Antibody substitutions against a TfoX domain protein

Target, a TfoX domain protein from Hyphomicrobiales: MDEDTIADLFSAFGPVRTRRMFGGRGLYADGLMFAIEVGGTLYLKADADHAALLESRGSVPFSYLAKGAVRTMTGFWSVPEAALDDGDDLAVLARRSLALARAAAAQKPVKKTAARPKKKTPRG

Starting antibody Fv, numbered sequentially along each chain: VH: QVQLQQSGPRLVRPSQTLSLTCAISGDSVSNTRVSWSWIRQSPSRGLEWLGRTYYNKRWRNYYAVSVKSRITVNPDTSRNQFTLQLNSVTPEDTALYYCARGLLNDGYNLYFDYWGQGTLVTVSS VL: QSALTQPASVSGSPGQSITISCTGTSSGIVYIGRVSWYQQHPDKAPKVLLYDSSKRPSGVSSRFSGSKSGNTASLTISGLQAEDQADYHCSSRAGPYEWVFGGGTKLTVL

Backbone model:
């Protein structure tokens, strides 16, 4: 799934940045990962309550084969099929996932000021 | 009562396009609570879901990975039917083809509740 | 290619209970909690018996029941009758948007 397709899907949600990760891509908003893309399939970050909502709409947890065994990550659930074709619906779901990512980031210990700064060149 | 009536040729040559039609009575092809699938059956592979179409604000199409480069499923609202086109067929596409209605729960199939009568399609020189 | 495995055949006598298994394989991702079961008599289209592993659509006899444990869903037919002689297919989601079927099980009523 290319970046233009991702941008179109999330147009009602807002700007999305992608970053390569092992096995796929992370999807970021406001510097926080709220979703992943693996093999052309989108999965939203979810806690137990968000997962129950997504499951009621036909979503399944992200699963993959490792050494001939199925492994399941219950923190990421597929976008419901109906939401892939409804940008407002997807935006509601994605905002909840972003709120979860924001809450998780707020609970992490504060890094020391000696942490490596992110050097961004203004030329894009 | 919902009924699905299939039609189309039973013999197709290799490299040609297999085309089948499923006429619907007792329901509408644009019914937003259901989907319309093609499923085939062969001794070597058993039942095999090929793809579906359904209406949710616009027409949606989903195809099995094994055939997605060759398949098209099209609704026809004026005749209340839907069609299968499978391009570039080989003898491995020889099968009994079914159309089927699937009950949707918010865009995903729960199960297939009505099936057509089946069409045996032979792909042979 | 099928990510679901079924026994090729099972048999039972009238009045007994039999169970047909449907097991996810390492060849694909399947969701055992979302299995549906279909009965198919010769020269007929399949007919749904169960969905979501254990739920019965309206009009399906309570003699058909389903369960799951681990990576296996099971169909149980109690009070076996001659008309239960048929092929039985399980089906589940493959990934989030596709469907796969098991290879089918021929039930013989002796």
């Amino acid at each position: 799934m290319d970046e233009d397709t991702i941008a179109d899907l999330f147009s009602a949600f807002g700007p999305v940045r992608t970053r390569r990760m092992f096995g796929g891509r992370g999807l970021y908003a406001d510097g926080l990962m709220f979703a992943i893309e693996v093999g052309g399939t989108l999965y939203l970050k979810a806690d137990a309550d968000h997962a129950a909502l997504l499951e009621s709409r036909g979503s399944v947890p992200f699963s993959y084969l490792a050494k001939g065994a199925v492994r399941t990550m219950t923190g990421f659930w597929s976008v419901p099929e109906a939401a892939l074709d409804d940008g407002d619906d997807l935006a509601v779901l994605a905002r909840r996932s972003l709120a979860l990512a924001r809450a998780a980031a707020a609970q992490k210990p504060v890094k020391k000021t000696a942490a490596r700064p992110k050097k961004k060149t203004p030329r894009g | 009562q919902v009924q699905l009536q299939q039609s189309g040729p039973r013999l197709v040559r290799p490299s040609q396009t297999l085309s089948l039609t499923c006429a619907i009575s007792g329901d509408s092809v644009s019914n937003t609570r259901v989907s319309w699938s093609w499923i085939r059956q062969s001794p070597s592979r058993g039942l095999e879901w090929l793809g579906r179409t359904y209406y949710n604000k616009r027409w949606r199409n989903y195809y099995a990975v094994s055939v997605k480069s060759r398949i098209t499923v099209n609704p026809d609202t004026s005749r209340n039917q839907f069609t299968l086109q499978l391009n570039s067929v080989t003898p491995e596409d020889t099968a009994l083809y079914y159309c089927a209605r699937g009950l949707l729960n918010d865009g995903y199939n729960l199960y297939f509740d009505y099936w057509g009568q089946g069409t045996l399609v032979t792909v042979s020189s | 290619q099928s990510a679901l495995t079924q026994p090729a055949s099972v048999s039972g006598s009238p009045g007994q209970s039999i169970t047909i298994s449907c097991t996810g394989t390492s060849s694909g991702i399947v969701y055992i909690g979302r299995v549906s079961w279909y009965q198919q008599h010769p020269d007929k289209a399949p007919k749904v018996l169960l969905y979501d592993s254990s739920k019965r659509p309206s009009g399906v006899s309570s003699r058909f029941s389903g369960s799951k444990s681990g990576n296996t869903a099971s169909l149980t037919i109690s009070g076996l009758q001659a008309e239960d002689q048929a092929d039985y297919h399980c089906s589940s989601r493959a990934g989030p948007y596709e469907w796969v079927f098991g290879g089918g099980t021929k039930l013989t009523v002796l």

All structures and binding changes here are a computational model's predictions, not measurements.

1. Problem: How does the starting design respond to heavy-chain K57R+R60Y? Solution: Predicted binding is reduced, so the start remains the current lead. R57 keeps the salt bridge to target D86, but Y60 only rests against target D85, where arginine also paired with the charge. Heavy-chain R58 loses its packing there too. Poorer engagement of this aspartate is the likely cost.

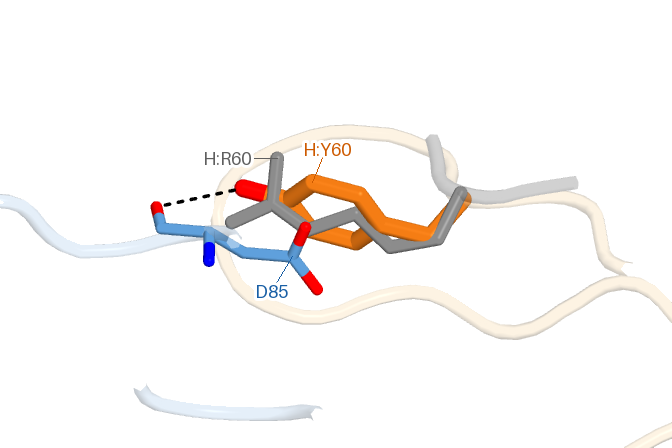
Heavy-chain R60Y beside target D85, with the old side chain gray, the new one orange and the target blue. In every panel, a dashed line is a polar contact in that particular model; some don't hold up in repeat predictions, and the text doesn't count them.

2. Problem: What follows from heavy-chain G107N with light-chain P96H+Y97V? Solution: Predicted binding is essentially unchanged, and the current lead stays. In a shifted pose, H96 hydrogen-bonds to the backbone of target G40 and L42 and packs more widely than proline. V97 gives up tyrosine's contacts with target V79, E81 and L84, N107 finds no lasting partner, and heavy-chain R52 loses its salt bridge to E81. Gains and losses may cancel.

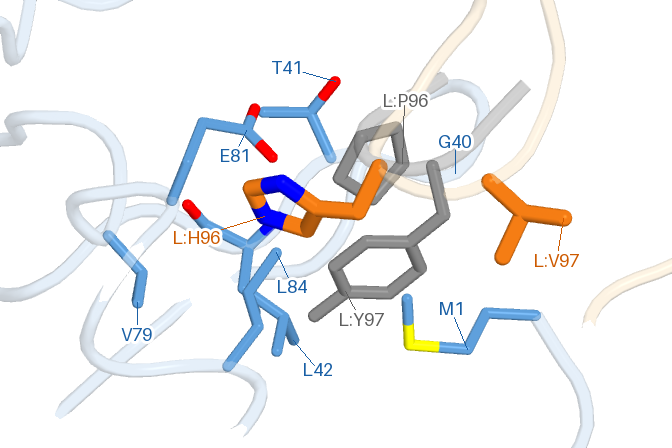
Light-chain P96H+Y97V near target G40, L42, V79 and E81, with the old binder laid onto the new pose.

3. Problem: Where does heavy-chain R33K with light-chain I29V+R93P rank? Solution: It ranks higher and becomes the current lead. V29 keeps target S63 and Y64 but releases L65 and V70, P93 drops a hydrogen bond to the target G58 backbone, and position 33 has no stable contact either way. These changes do not explain the gain, though new hydrogen bonds from heavy-chain Y62 to target E81 and light-chain Y31 to target E55 may contribute.

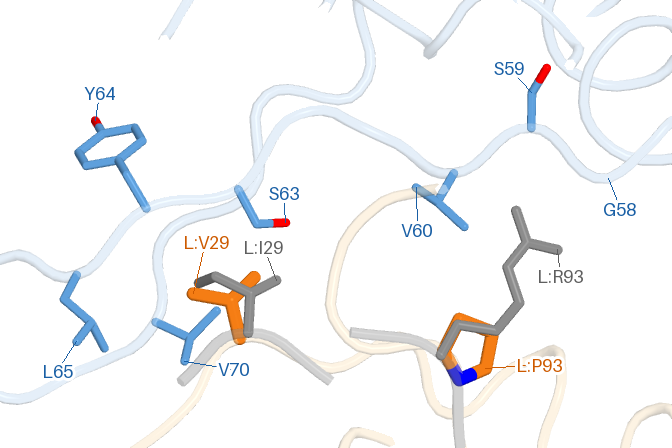
Light-chain I29V+R93P with target G58, V60, S63, Y64, L65 and V70.

4. Problem: What does heavy-chain R52A+R58Q with light-chain Y31K do? Solution: It is predicted to weaken binding sharply, and no reliable pose emerges. In the current lead, the arginines form salt bridges with target E81 and D85, while Y31 bonds to target E55 and lies against V60, P61 and W77. Removing either the charges or the ring could be responsible.

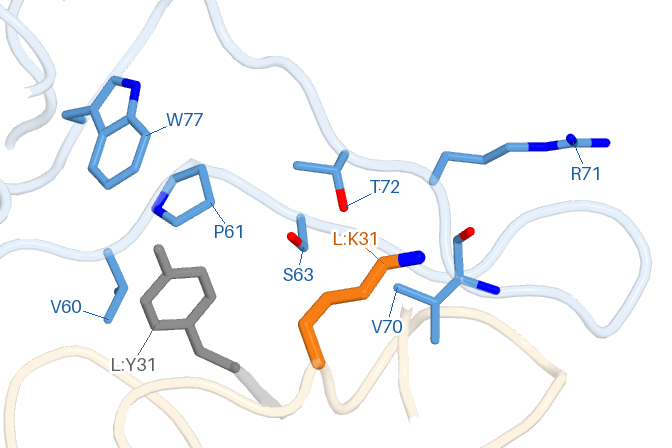
Light-chain Y31K laid onto the earlier pose, near target V60, P61 and W77.

5. Problem: How does heavy-chain N56Y+Y108F with light-chain Y31R fare? Solution: This candidate ranks far lower. Y56 gains packing against target A82, and F108 preserves contact with target R57 and G58. R31, however, retains only target P61, losing V60, W77 and the bond to E55. A flexible, charged side chain probably suits this largely nonpolar patch less well than tyrosine.

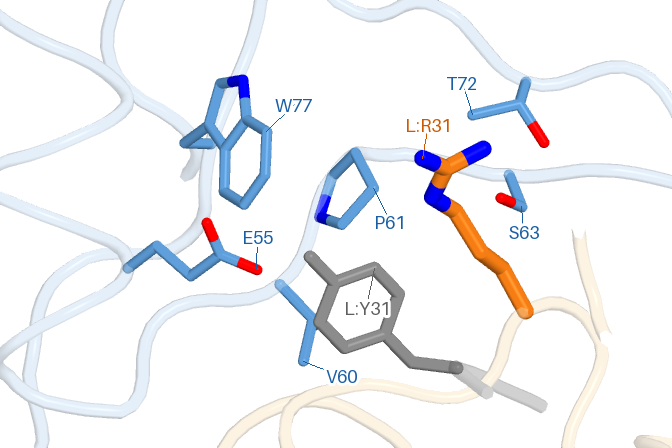
Light-chain Y31R among target E55, V60, P61 and W77.

6. Problem: What happens with heavy-chain R52N+K57E and light-chain R34Y? Solution: Predicted binding is greatly reduced, and the antibody cannot be placed with confidence. The heavy-chain substitutions remove the positive partners of target E81 and D86, and E57 might repel that acidic stretch. The arginine bonded to the target E55 backbone also goes, so the cause cannot be separated out.

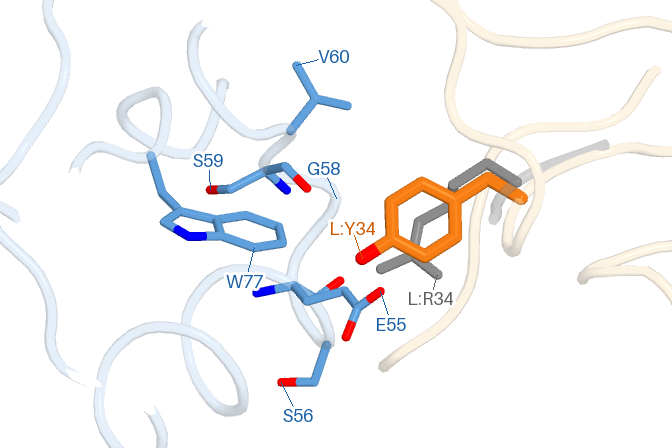
Light-chain R34Y laid onto the earlier pose, near target E55, S56 and W77.

7. Problem: How does heavy-chain Y54H+G107S with light-chain P93R compare? Solution: Predicted binding is greatly improved, making this the current lead. The restored R93 packs against target G58 and bonds to its backbone. H54 only grazes target E81, where tyrosine made a hydrogen bond, and S107 sits lightly by target S56 to G58. The pose shifts, bringing heavy-chain R60 into packing and a backbone bond with target L84. The new fit seemingly outweighs lost salt bridges to target D86 and R57.

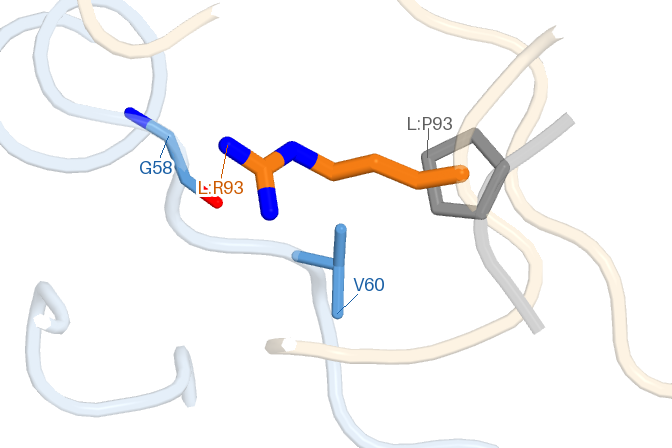
Light-chain P93R beside target G58 and V60.

8. Problem: What is the effect of heavy-chain R58Y with light-chain S26D+R93Y? Solution: The candidate ranks much lower. Y58 replaces a salt bridge to target D85 with packing, and Y93 trades the bond to target G58 for contact with V60. D26 meets target G68, and heavy-chain K57 regains target D86, but these gains apparently cannot replace the two arginines' polar contacts.

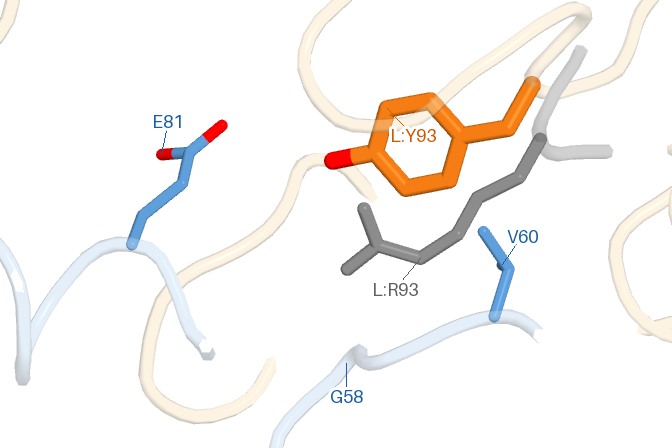
Light-chain R93Y with target G58, V60 and E81.

9. Problem: What comes of pairing heavy-chain R60Y with light-chain V29S? Solution: Predicted binding is strongly reduced. Y60 bonds to the target G87 backbone but loses L84 and the salt bridge to D85, while the small, polar S29 leaves target S63. The pose moves, and heavy-chain R52 switches from target E81 to D85. As in candidate 1, tyrosine seems a poor replacement for R60, though neither tests it alone.

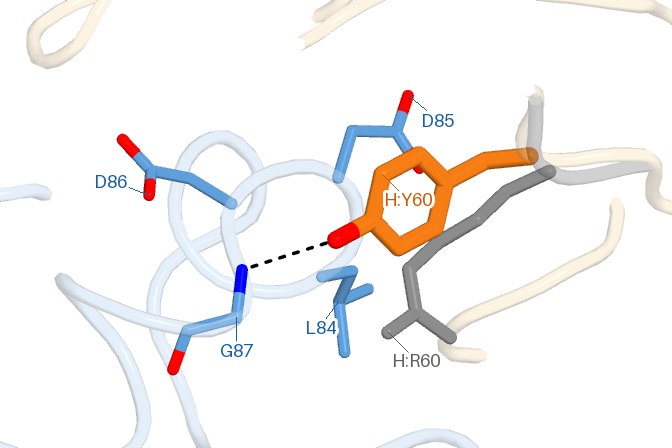
Heavy-chain R60Y near target L84 to G87, with the old binder laid onto the new pose.

10. Problem: Where does heavy-chain Y108R with light-chain Y31I land? Solution: It ranks far lower, without a dependable pose. In the current lead, Y108 lies against target R57 and Y31 covers target V60 and P61. An arginine facing R57 could be repelled, and isoleucine may not reproduce the flat ring's fit.

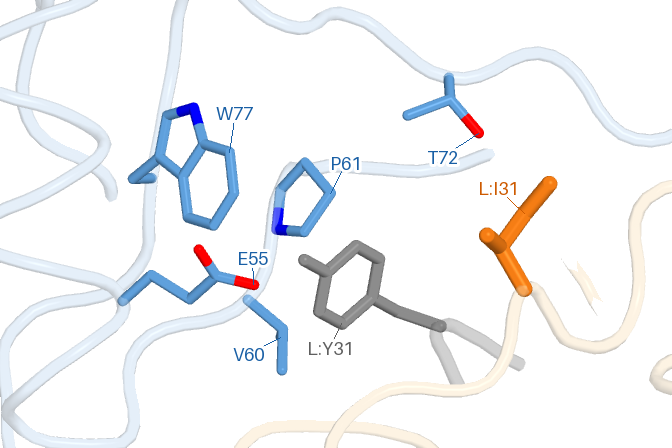
Light-chain Y31I laid onto the earlier pose, near target V60, P61 and W77.

11. Problem: Does heavy-chain S107H with light-chain R93L alter the prediction? Solution: Predicted binding is reduced. H107 merely brushes target R57. L93, whose side chain cannot donate a hydrogen bond, loses target G58 and hardly reaches V60. Heavy-chain R60 also stops packing against target D85. These losses plausibly outweigh gains elsewhere, including a recovered salt bridge to target D86.

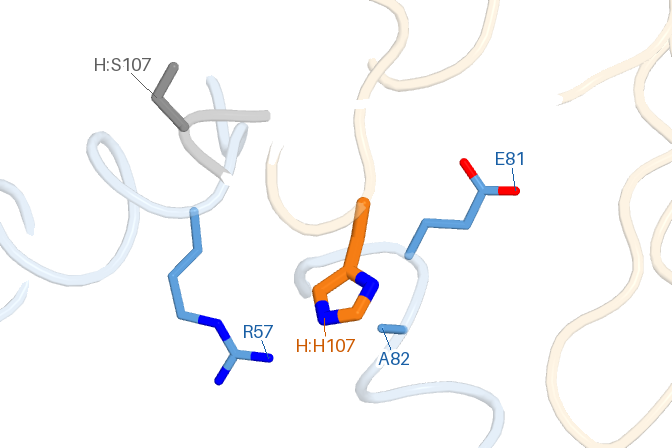
Heavy-chain S107H near target R57, E81 and A82, with the old binder laid onto the new pose.

12. Problem: What about heavy-chain S107R with light-chain V29Y? Solution: The pair is predicted to weaken binding substantially. Y29 packs against target Y64 and L65 instead of S63, while R107 makes only glancing contact with target R57 and G58. The contacts leave the size of the drop unexplained, although added bulk or a positive charge near R57 may matter.

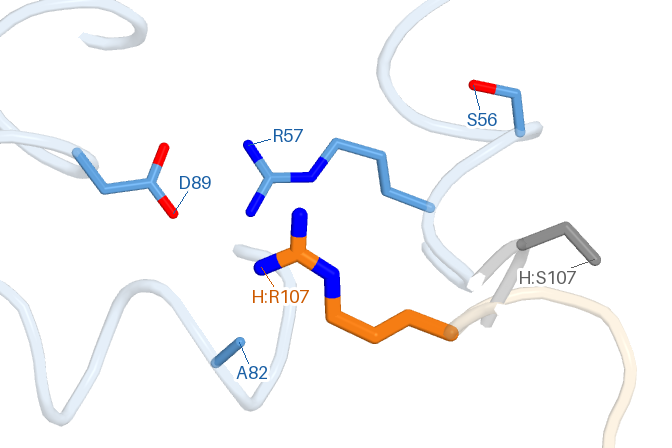
Heavy-chain S107R with target S56, R57, A82 and D89.

13. Problem: How does heavy-chain R60I with light-chain S27D perform? Solution: Predicted binding is sharply reduced, and the pose is uncertain. Isoleucine can supply neither arginine's salt bridge to target D85 nor its bond to the L84 backbone. Since S27 scarcely meets target V70, R60I is the likelier cause, though the added aspartate could contribute.

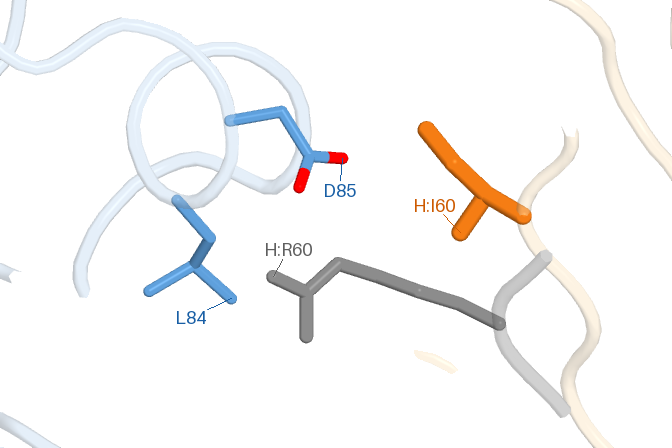
Heavy-chain R60I beside target L84 and D85.

14. Problem: What results from heavy-chain N56K with light-chain Y31W? Solution: This candidate ranks lower. K56 stays at the fringe of target D85 without forming a salt bridge. W31 keeps target P61 but loses V60, suggesting that this patch favors tyrosine's particular shape over a larger aromatic ring.

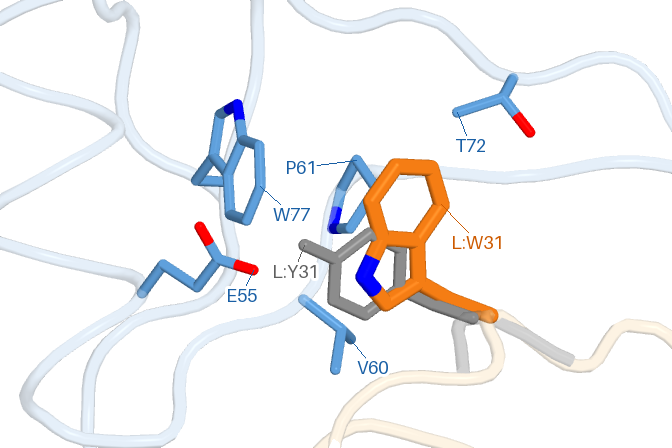
Light-chain Y31W among target V60, P61, T72 and W77.

15. Problem: What does heavy-chain H54Y+S107G with light-chain V29I bring? Solution: Predicted binding is greatly reduced. I29 adds target Y64, L65 and V70 to its contact with S63, and salt bridges to target D86 and R57 return. Y54 and G107 touch the target only lightly, but heavy-chain R60 loses its hold on target L84. The heavy-chain reversions may undo the fit reached in candidate 7.

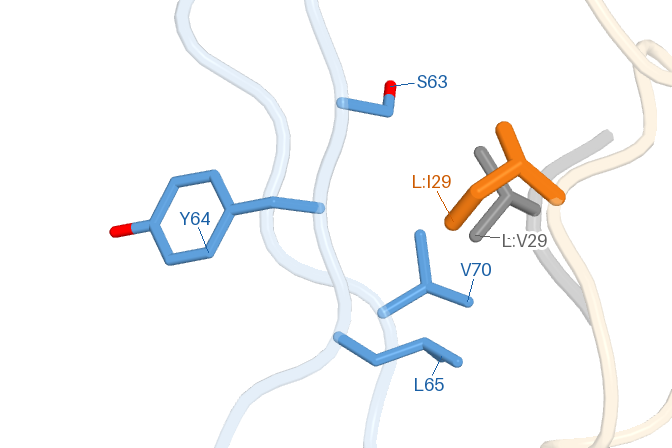
Light-chain V29I with target S63, Y64, L65 and V70.

16. Problem: How does heavy-chain N56R+S107G+L110Y rank? Solution: It ranks far lower. R56 gains a salt bridge to target D85 and packs against it and A82, while position 110 remains without a steady partner. G107 leaves target S56 to G58 and skims E81. Losing serine is a possible cause, shared with candidate 15, but the contacts offer no clear explanation.

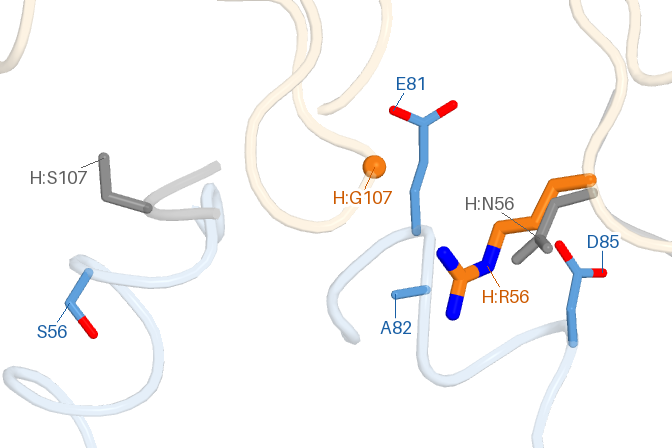
Heavy-chain N56R+S107G near target S56, E81, A82 and D85.

17. Problem: What happens with heavy-chain K33R and light-chain V29I? Solution: The pair is predicted to strengthen binding and becomes the current lead. I29 extends from target S63 to Y64 and V70, and light-chain Y31 gains a bond to the target P61 backbone. Position 33 still makes no stable contact, so isoleucine's longer nonpolar reach is the more direct explanation, though it is not isolated.

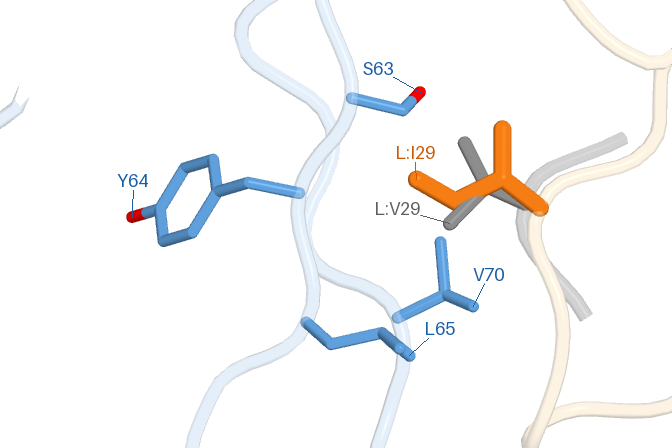
Light-chain V29I beside target S63, Y64, L65 and V70.

Candidate 17 is the best design overall: VH: QVQLQQSGPRLVRPSQTLSLTCAISGDSVSNTRVSWSWIRQSPSRGLEWLGRTHYNKRWRNYYAVSVKSRITVNPDTSRNQFTLQLNSVTPEDTALYYCARGLLNDSYNLYFDYWGQGTLVTVSS VL: QSALTQPASVSGSPGQSITISCTGTSSGIVYIGRVSWYQQHPDKAPKVLLYDSSKRPSGVSSRFSGSKSGNTASLTISGLQAEDQADYHCSSRAGPYEWVFGGGTKLTVL

It ranks far higher than the start and has a confidently predicted interface. With the other accepted substitutions reverted, heavy-chain Y54H+G107S is the only net change, so that pair accounts for the overall predicted gain. In this model, heavy-chain S107 hydrogen-bonds to the backbone of target S56 and G58.

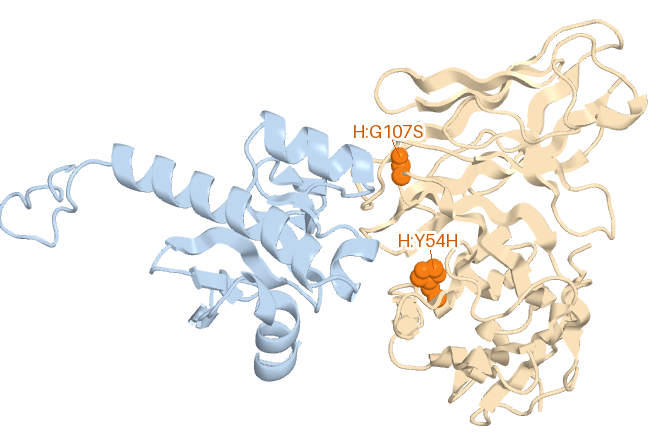
The final complex, with the target pale blue, the binder pale orange and side chains that differ from the start as orange spheres.

The predictions favor positive charge facing the target's acidic residues: heavy-chain R52 at target E81, and heavy-chain R58 and R60 at target D85, with R60 also holding L84. They favor histidine at heavy-chain 54 together with a small, polar serine at 107, and they retain heavy-chain Y62 and Y108 against target E81.

On the light chain, they favor nonpolar I29 against target S63, Y64 and V70, the Y31 ring over target V60 and P61, and R93 as a hydrogen-bond donor to target G58, although one improved candidate carries proline there. Light-chain P96 and Y97 add packing but appear replaceable together. The substitutions to avoid, judged from combinations only, are those that remove the heavy-chain interface arginines, replace light-chain Y31, or exchange heavy-chain S107 for glycine or a bulky residue. Extra salt bridges do not reliably improve predicted binding.